# Shaping a nanobody against glutaredoxin-2

How can a binder cover nonpolar side chains while satisfying the polar groups among them? This site on mitochondrial glutaredoxin-2 from Neoptera poses that problem: hydrophobic residues on helices and strands lie beside exposed backbone and a lysine. All structures and binding effects here are predictions and may be mistaken.

Target sequence: MGSLSSRRIPSPTQVMAATQFVKDAIAHDPIVIFSKSDCGYCQMAKECFDKLKATYKSIDLDKREDMDDIQDALEGITGARSVPRVFVNGVFIGGGSDVRKMSQNGKLEELLKK

Starting nanobody: QVQLQESGGGLVQAGGSLRLSCAASRSLSSYRQMNWYRQPPGMQRELVATITLFGITNYADSVKGRFTISRDRARNTVYLQMNSLKPEDTGVYYCNAWSINRRTREIEEYWGQGTQVTVSS

Backbone model:
Amino acid sequence: MGSLSSRRIPSPTQVMAATQFVKDAIAHDPIVIFSKSDCGYCQMAKECFDKLKATYKSIDLDKREDMDDIQDALEGITGARSVPRVFVNGVFIGGGSDVRKMSQNGKLEELLKK
Amino acid sequence: QVQLQESGGGLVQAGGSLRLSCAASRSLSSYRQMNWYRQPPGMQRELVATITLFGITNYADSVKGRFTISRDRARNTVYLQMNSLKPEDTGVYYCNAWSINRRTREIEEYWGQGTQVTVSS
């Protein structure tokens, strides 16, 4: 889906349901990664958590029929549709490069000790 | 009971600047994320900028490089500095915040009343 060069017109009902799904997921699990299967930055983020032996929930958007709705919801919550979208204790902490930076400077480990 | 109050809206010529404020009645540390949304005339409400509890910021593509979200924890206030304003930036701007209820594991969301921004050409 080439969302950067074209504008999708989302259904308000579908976006509302997807928004609720995202909110429920990030409230329920301590670490949530919205991901796609063939995503190098997604794997990079997952590896950062794996190094810390932290359990995360991966929500693989490319395996879902509501993928575009969830990406629209993530845009409404985080400012971008891109994956990964990484949440820790309900707080958006960034994409793959952000998580790698936090891992490299020790901030990710510090964040998880809570 | 918790209130968010926006201020700083108004009429400005294209190319001008405005600074919006959102005063919160609680400590900013009680929220997971604070946001600015806007609703252009006849359009749906859209996210403009976010600032998380940890200070991470994100912006809609349409405002990147022109708008800056910031906060003053001592004053319990979040700001939106809007520079190089365009007529397309016209709309009602809303402050929004959310937290997670520890007992129910549900998002608790709070909205301000909105402040009008009008950018004339």
């Amino acid at each position: 889906m080439g969302s950067l060069s074209s504008r999708r017109i989302p259904s308000p009902t579908q976006v509302m349901a997807a928004t609720q799904f995202v909110k429920d997921a990030i409230a329920h699990d301590p670490i949530v990664i919205f991901s796609k299967s063939d995503c190098g930055y997604c794997q990079m983020a997952k590896e950062c958590f794996d190094k810390l032996k932290a359990t995360y929930k991966s929500i693989d958007l490319d395996k879902r029929e509501d993928m575009d709705d969830i990406q629209d919801a993530l845009e409404g919550i985080t400012g971008a549709r891109s994956v990964p979208r990484v949440f820790v204790n309900g707080v958006f902490i960034g994409g793959g490069s952000d998580v790698r930076k936090m891992s490299q400077n020790g901030k990710l480990e510090e964040l998880l000790k809570k | 009971q918790v209130q968010l109050q926006e201020s700083g809206g108004g009429l400005v010529q294209a190319g001008g600047s405005l600074r919006l404020s959102c005063a919160a009645s609680r400590s900013l540390s009680s929220y997971r994320q604070m946001n600015w949304y806007r609703q252009p005339p006849g359009m749906q409400r859209e996210l403009v900028a976010t600032i998380t509890l940890f200070g991470i910021t994100n912006y809609a593509d349409s405002v990147k490089g022109r708008f800056t979200i910031s906060r003053d924890r001592a004053r319990n206030t979040v700001y939106l500095q809007m520079n190089s304003l365009k007529p397309e930036d016209t709309g009602v701007y809303y402050c929004n915040a959310w937290s997670i209820n520890r007992r129910t594991r549900e998002i608790e969301e709070y909205w301000g009343q909105g402040t009008q921004v009008t950018v004339s050409s």

Numbering is sequential along each chain, not an antibody scheme. Mutations are always in the nanobody, whose binding loops are CDR1 to CDR3. Each design is compared with the baseline, the best so far.

## 1. Y31F + F54Y

With Y31F + F54Y, is the predicted binder stronger or weaker?

Result: Stronger, and both mutations enter the baseline. In CDR2, Tyr54 keeps phenylalanine's contacts with target Val91 and Leu111 but loses Ile93. Nearby, binder Leu47 gains target Thr78, and binder Asn58 replaces Thr52 against target Phe92. Position 31 in CDR1 has no lasting contact either way, and neither mutation can be credited alone.

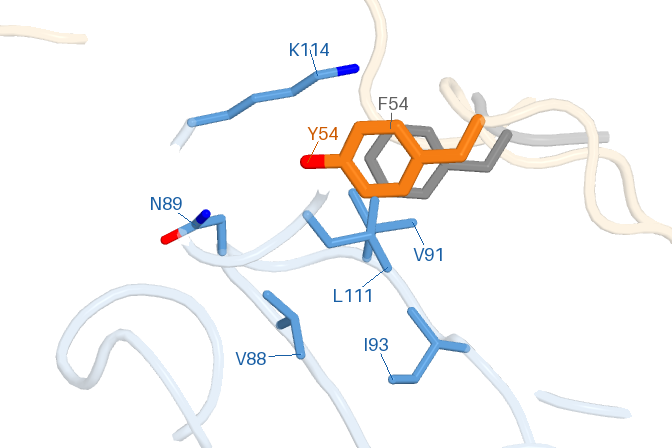
F54Y near target Val91, Ile93 and Leu111, with the old side chain gray, the new one orange and target residues blue. These views use one predicted model apiece and draw its polar contacts as dashes; a bond that most other predictions lack is treated as absent in the text.

## 2. Q33E + I56V

Does Q33E + I56V tend to improve or spoil predicted binding?

Result: It spoils it badly, leaving no reliable pose. Gln33 in CDR1 hydrogen-bonds to the backbone of target Ile77, and Ile56 in CDR2 rests on target Ile93. Glutamate loses the amide's hydrogen-bond donor and valine has less reach; either could matter.

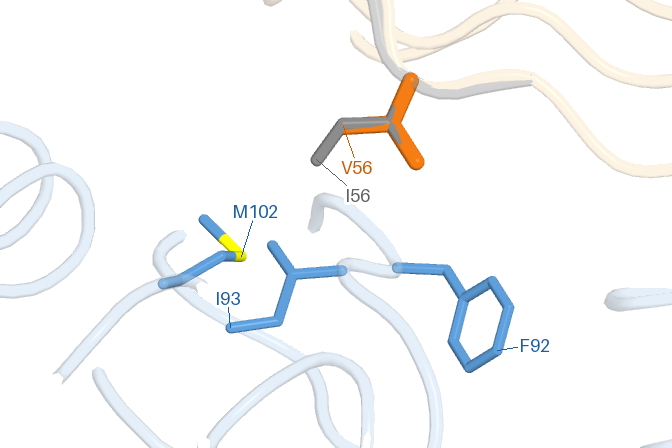
I56V overlaid on the baseline pose, near target Phe92 and Ile93.

## 3. R32K + W98Y

Any predicted binding penalty from R32K + W98Y?

Result: None; it's a bonus, and both are kept. Like arginine, Lys32 in CDR1 bonds to the backbone of target Asn89 and leans on Val91. In CDR3, Tyr98 gives up tryptophan's contacts with target Lys23 and Ile77, keeps Ile26 and adds a hydrogen bond to the Gly90 backbone. That bond may help, though the mutations are not tested separately.

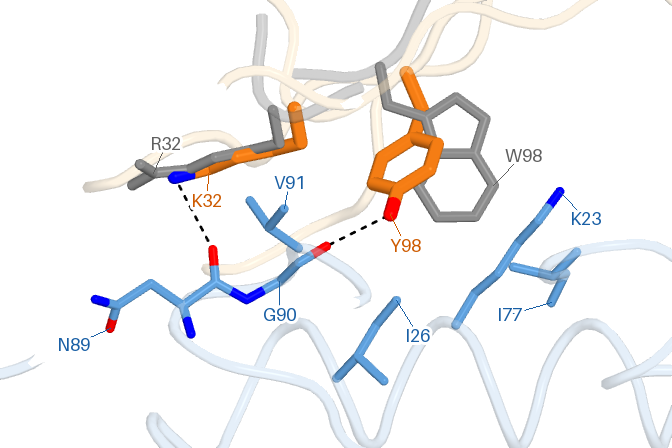
R32K + W98Y near target Ile26, Asn89, Gly90 and Val91.

## 4. Y54D

Would you expect Y54D to give a stronger or weaker binder?

Result: Far weaker in the prediction, with no dependable pose. Tyr54 covers target Val91 and Leu111. Aspartate is short and charged, so it probably cannot cover this hydrophobic patch and would be costly to bury there.

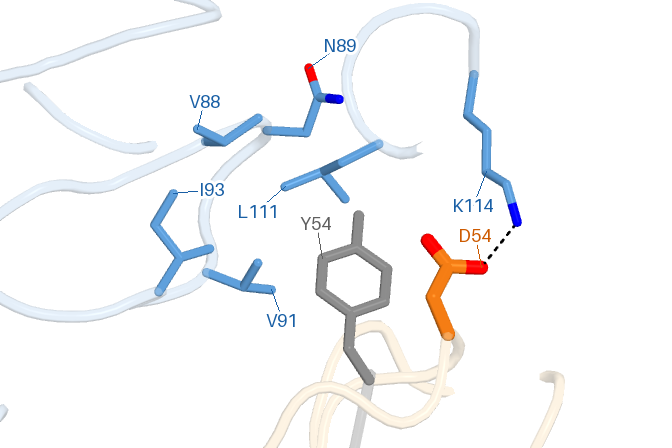
Y54D near target Val91, Ile93 and Leu111.

## 5. Y54S + I100K

Is Y54S + I100K predicted to improve or spoil binding?

Result: It spoils it severely, and the pose becomes uncertain. Serine removes the ring lying on target Val91 and Leu111, while lysine brings charge to where CDR3's Ile100 meets target Ala27. Either loss of nonpolar contact could be responsible.

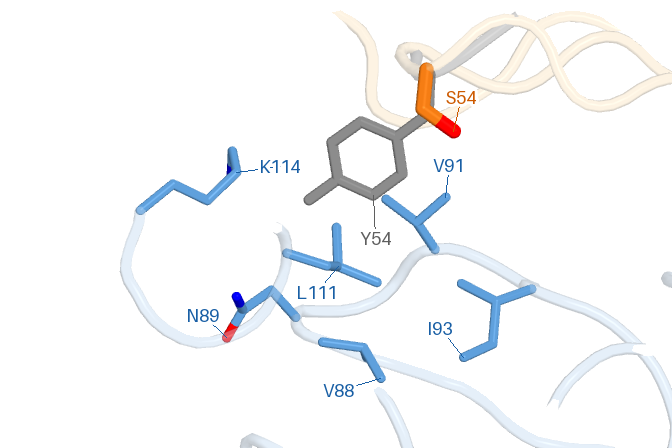
Y54S superimposed on the baseline pose, near target Val91 and Leu111.

## 6. Y54R + I56M

Does Y54R + I56M carry a computed binding penalty?

Result: Yes, a large one, and no convincing pose emerges. Tyr54 and Ile56 together cover target Val91, Leu111 and Ile93. Arginine adds charge and methionine trades a branched shape for a flexible chain, so both may fit this surface poorly.

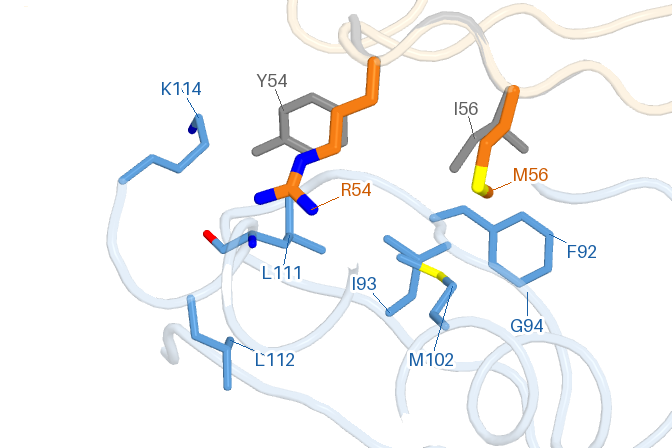
Y54R + I56M overlaid on the baseline pose, near target Ile93 and Leu111.

## 7. Q33M + R105F

After Q33M + R105F, would you call the modelled binder stronger or weaker?

Result: Much weaker, without a trustworthy pose. Methionine cannot reproduce the amide hydrogen bond from Gln33 to target Ile77. Arg105 in CDR3, which lies against target His28, changes too, so the cause remains open.

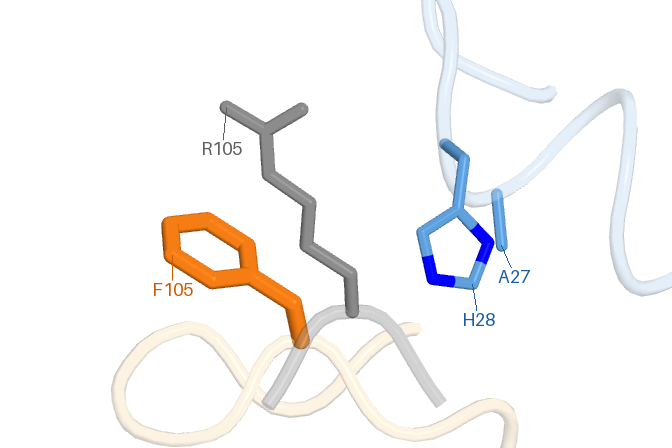
R105F placed on the baseline pose, near target Ala27 and His28.

## 8. I107F

Does I107F tend to improve or spoil computed binding?

Result: It improves it, and Phe107 joins the baseline. Isoleucine at this CDR3 position touches target Lys23 and Ala27; phenylalanine touches Lys23 and Ile26. The broad ring plausibly fits this helix better, covering isoleucine and the hydrocarbon part of lysine.

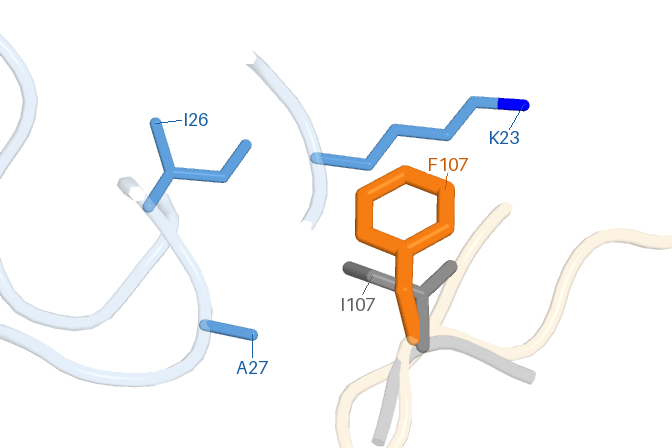
I107F beside target Lys23, Ile26 and Ala27.

## 9. R102P

Any predicted binding penalty from R102P?

Result: None, and no bonus either, so the baseline stands. Neither residue makes a lasting target contact. This part of CDR3 apparently tolerates both the lost charge and proline's restricted backbone.

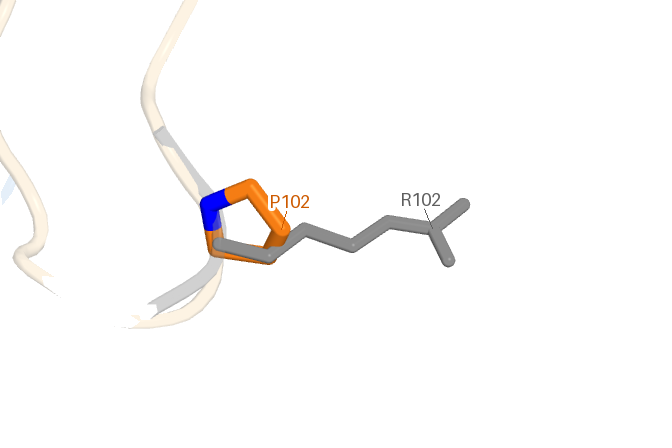
R102P, with no target residue close enough to draw.

## 10. I100L

Would I100L make the predicted binder stronger or weaker?

Result: Far weaker. Both isomers contact target Ala27, so the contacts do not explain the drop. Moving the side-chain branch might alter the fit or the shape of CDR3.

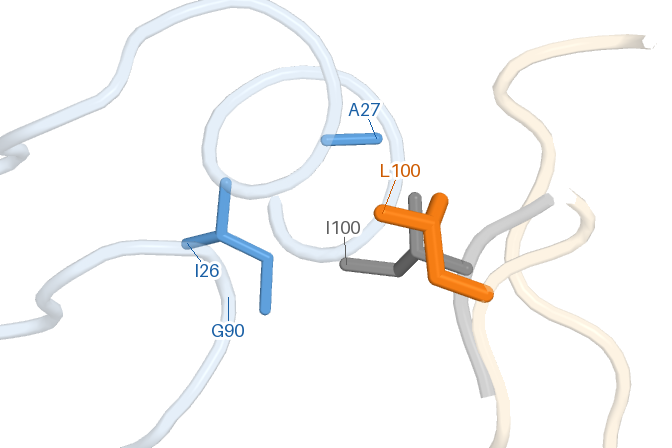
I100L near target Ile26, Ala27 and Gly90.

## 11. S29D + R103I

Is S29D + R103I expected to improve or spoil binding?

Result: It seems to do neither, and the pair is not kept. Positions 29 in CDR1 and 103 in CDR3 have no stable target contact before or after, which may explain why their charge changes matter little.

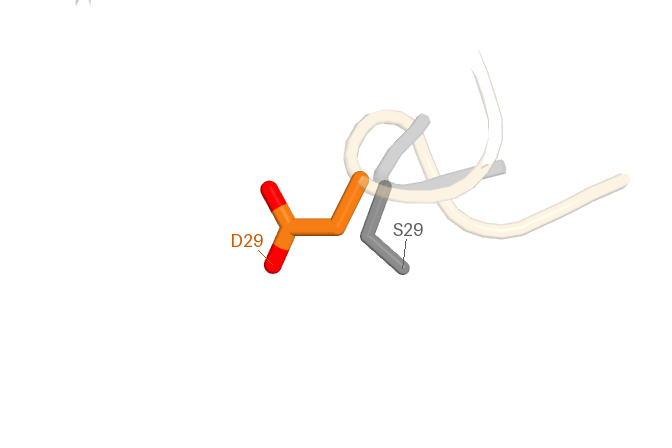
S29D, with no target residue near enough to show.

## 12. Y98L

Is there a modelled binding penalty from Y98L?

Result: Yes, a heavy one. Leucine loses both tyrosine's contact with target Ile26 and its hydrogen bond to the Gly90 backbone. A new bond from binder Arg105 to the backbone of target His28 does not compensate. Since tryptophan also reaches Ile26, a large ring seems important here.

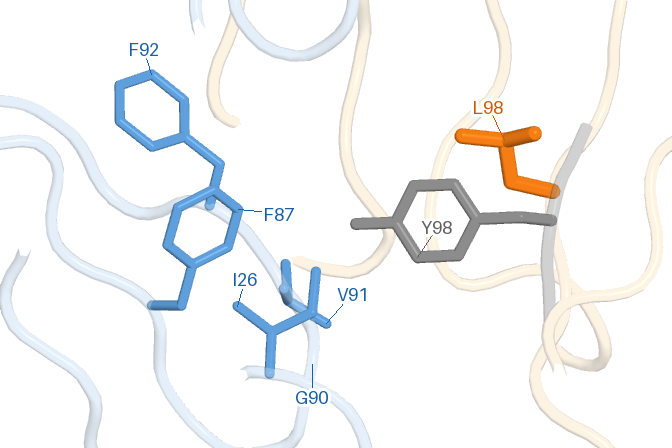
Y98L near target Ile26, Gly90 and Phe92.

## 13. S29D + N101G

With S29D + N101G, is predicted binding stronger or weaker?

Result: Neither; it is comparable, and the baseline is unchanged. Position 29 again has no persistent target contact, nor does asparagine or glycine at 101 in CDR3, so there is probably little to gain or lose.

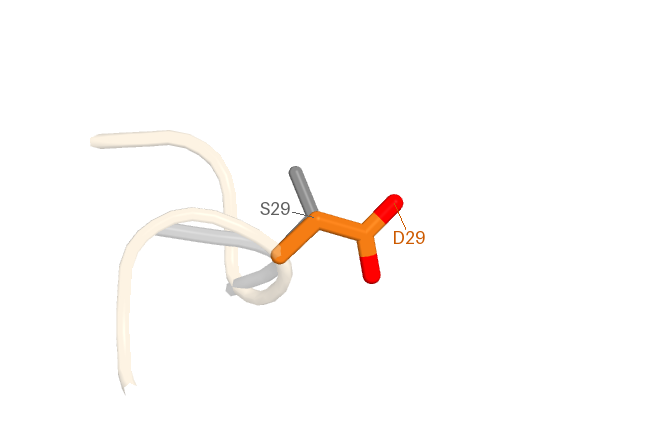
S29D, without any target residue in drawing range.

## 14. N58M + F107Y

Does N58M + F107Y tend to improve or spoil modelled binding?

Result: It spoils it greatly. The pose shifts, and Tyr107 keeps target Lys23 but loses Ile26. In CDR2, Met58 touches target Phe92 as asparagine does. The added hydroxyl may disturb the ring's fit, but methionine could also drive the shift.

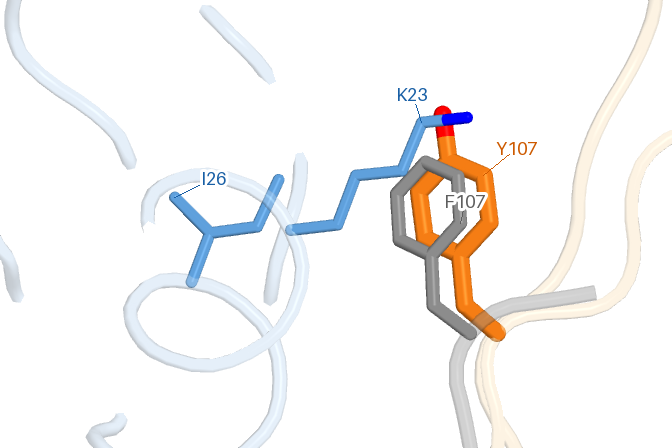
F107Y beside target Lys23 and Ile26.

## 15. Y54L + E109L

Any computed binding penalty from Y54L + E109L?

Result: Yes, a large one. Leu54 still contacts target Val91 and Leu111, and binder Lys32 gains contact with target Gly90. However, Glu109's salt bridge from CDR3 to target Lys23 gives way to a glancing touch by leucine. Losing that charge pair is a plausible cause, although the missing ring at 54 may contribute.

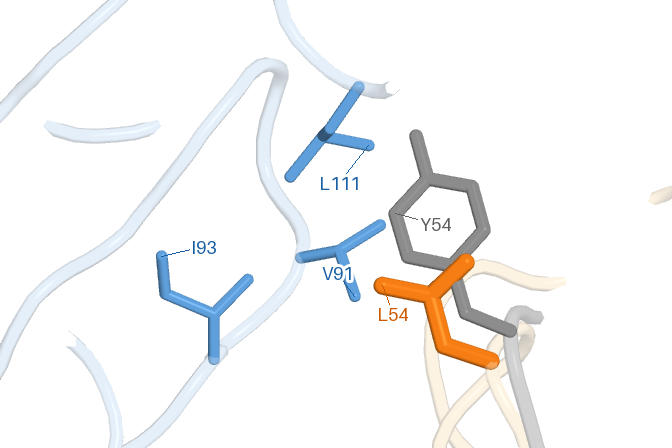
Y54L near target Val91, Ile93 and Leu111.

## 16. Q33Y + T52V

Would you expect a stronger or weaker binder from Q33Y + T52V?

Result: Much weaker in the prediction, with no settled pose. A bulky ring replaces the amide that bonds to target Ile77, while valine removes the hydroxyl of Thr52, a CDR2 residue against target Val91. Their effects cannot be separated.

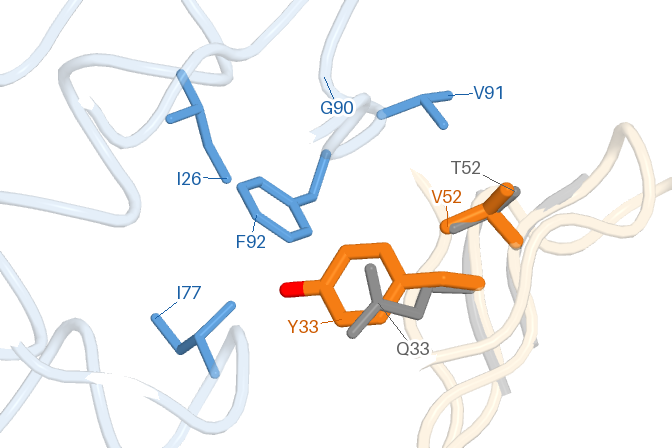
Q33Y + T52V overlaid on the baseline pose, near target Ile77 and Val91.

## What the target asks of a binder

Design 8 is the overall best, carrying Y31F + R32K + F54Y + W98Y + I107F. It is predicted to bind far better than the start, with moderate confidence in its interface.

Final nanobody: QVQLQESGGGLVQAGGSLRLSCAASRSLSSFKQMNWYRQPPGMQRELVATITLYGITNYADSVKGRFTISRDRARNTVYLQMNSLKPEDTGVYYCNAYSINRRTREFEEYWGQGTQVTVSS

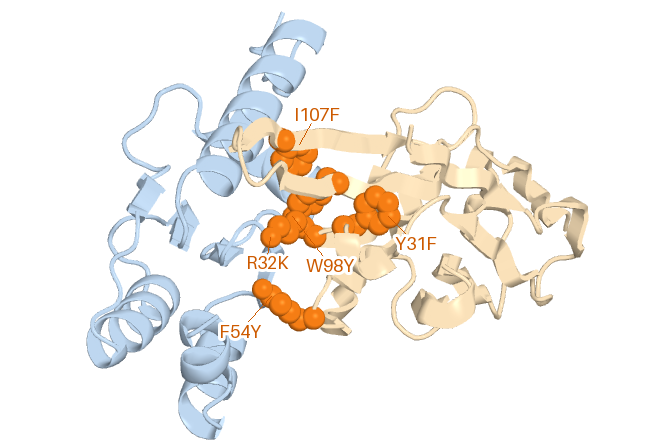
The final complex, with the target pale blue, the binder pale orange and side chains that differ from the start as orange spheres.

The predictions favor aromatic rings on the nonpolar patches: binder Tyr54 over target Val91 and Leu111, Phe107 over Lys23 and Ile26, and Tyr98 on Ile26 within bonding reach of Gly90. They also favor isoleucine at binder position 100 against target Ala27, and the best design retains Ile56 against target Ile93.

Polar contacts complete the modelled interface. Binder Lys32, Gln33 and framework Tyr37 bond to the backbone of target Asn89, Ile77 and Gly76 respectively, while binder Glu109 pairs with target Lys23. Every design replacing Gln33 or Glu109 fares much worse, though each includes another mutation.

The clearest things to avoid are aspartate at binder position 54 and leucine at 98 or 100, each predicted to be very costly alone. The changes tried at 29 and 101 to 103, which lack steady target contacts, offer no predicted gain.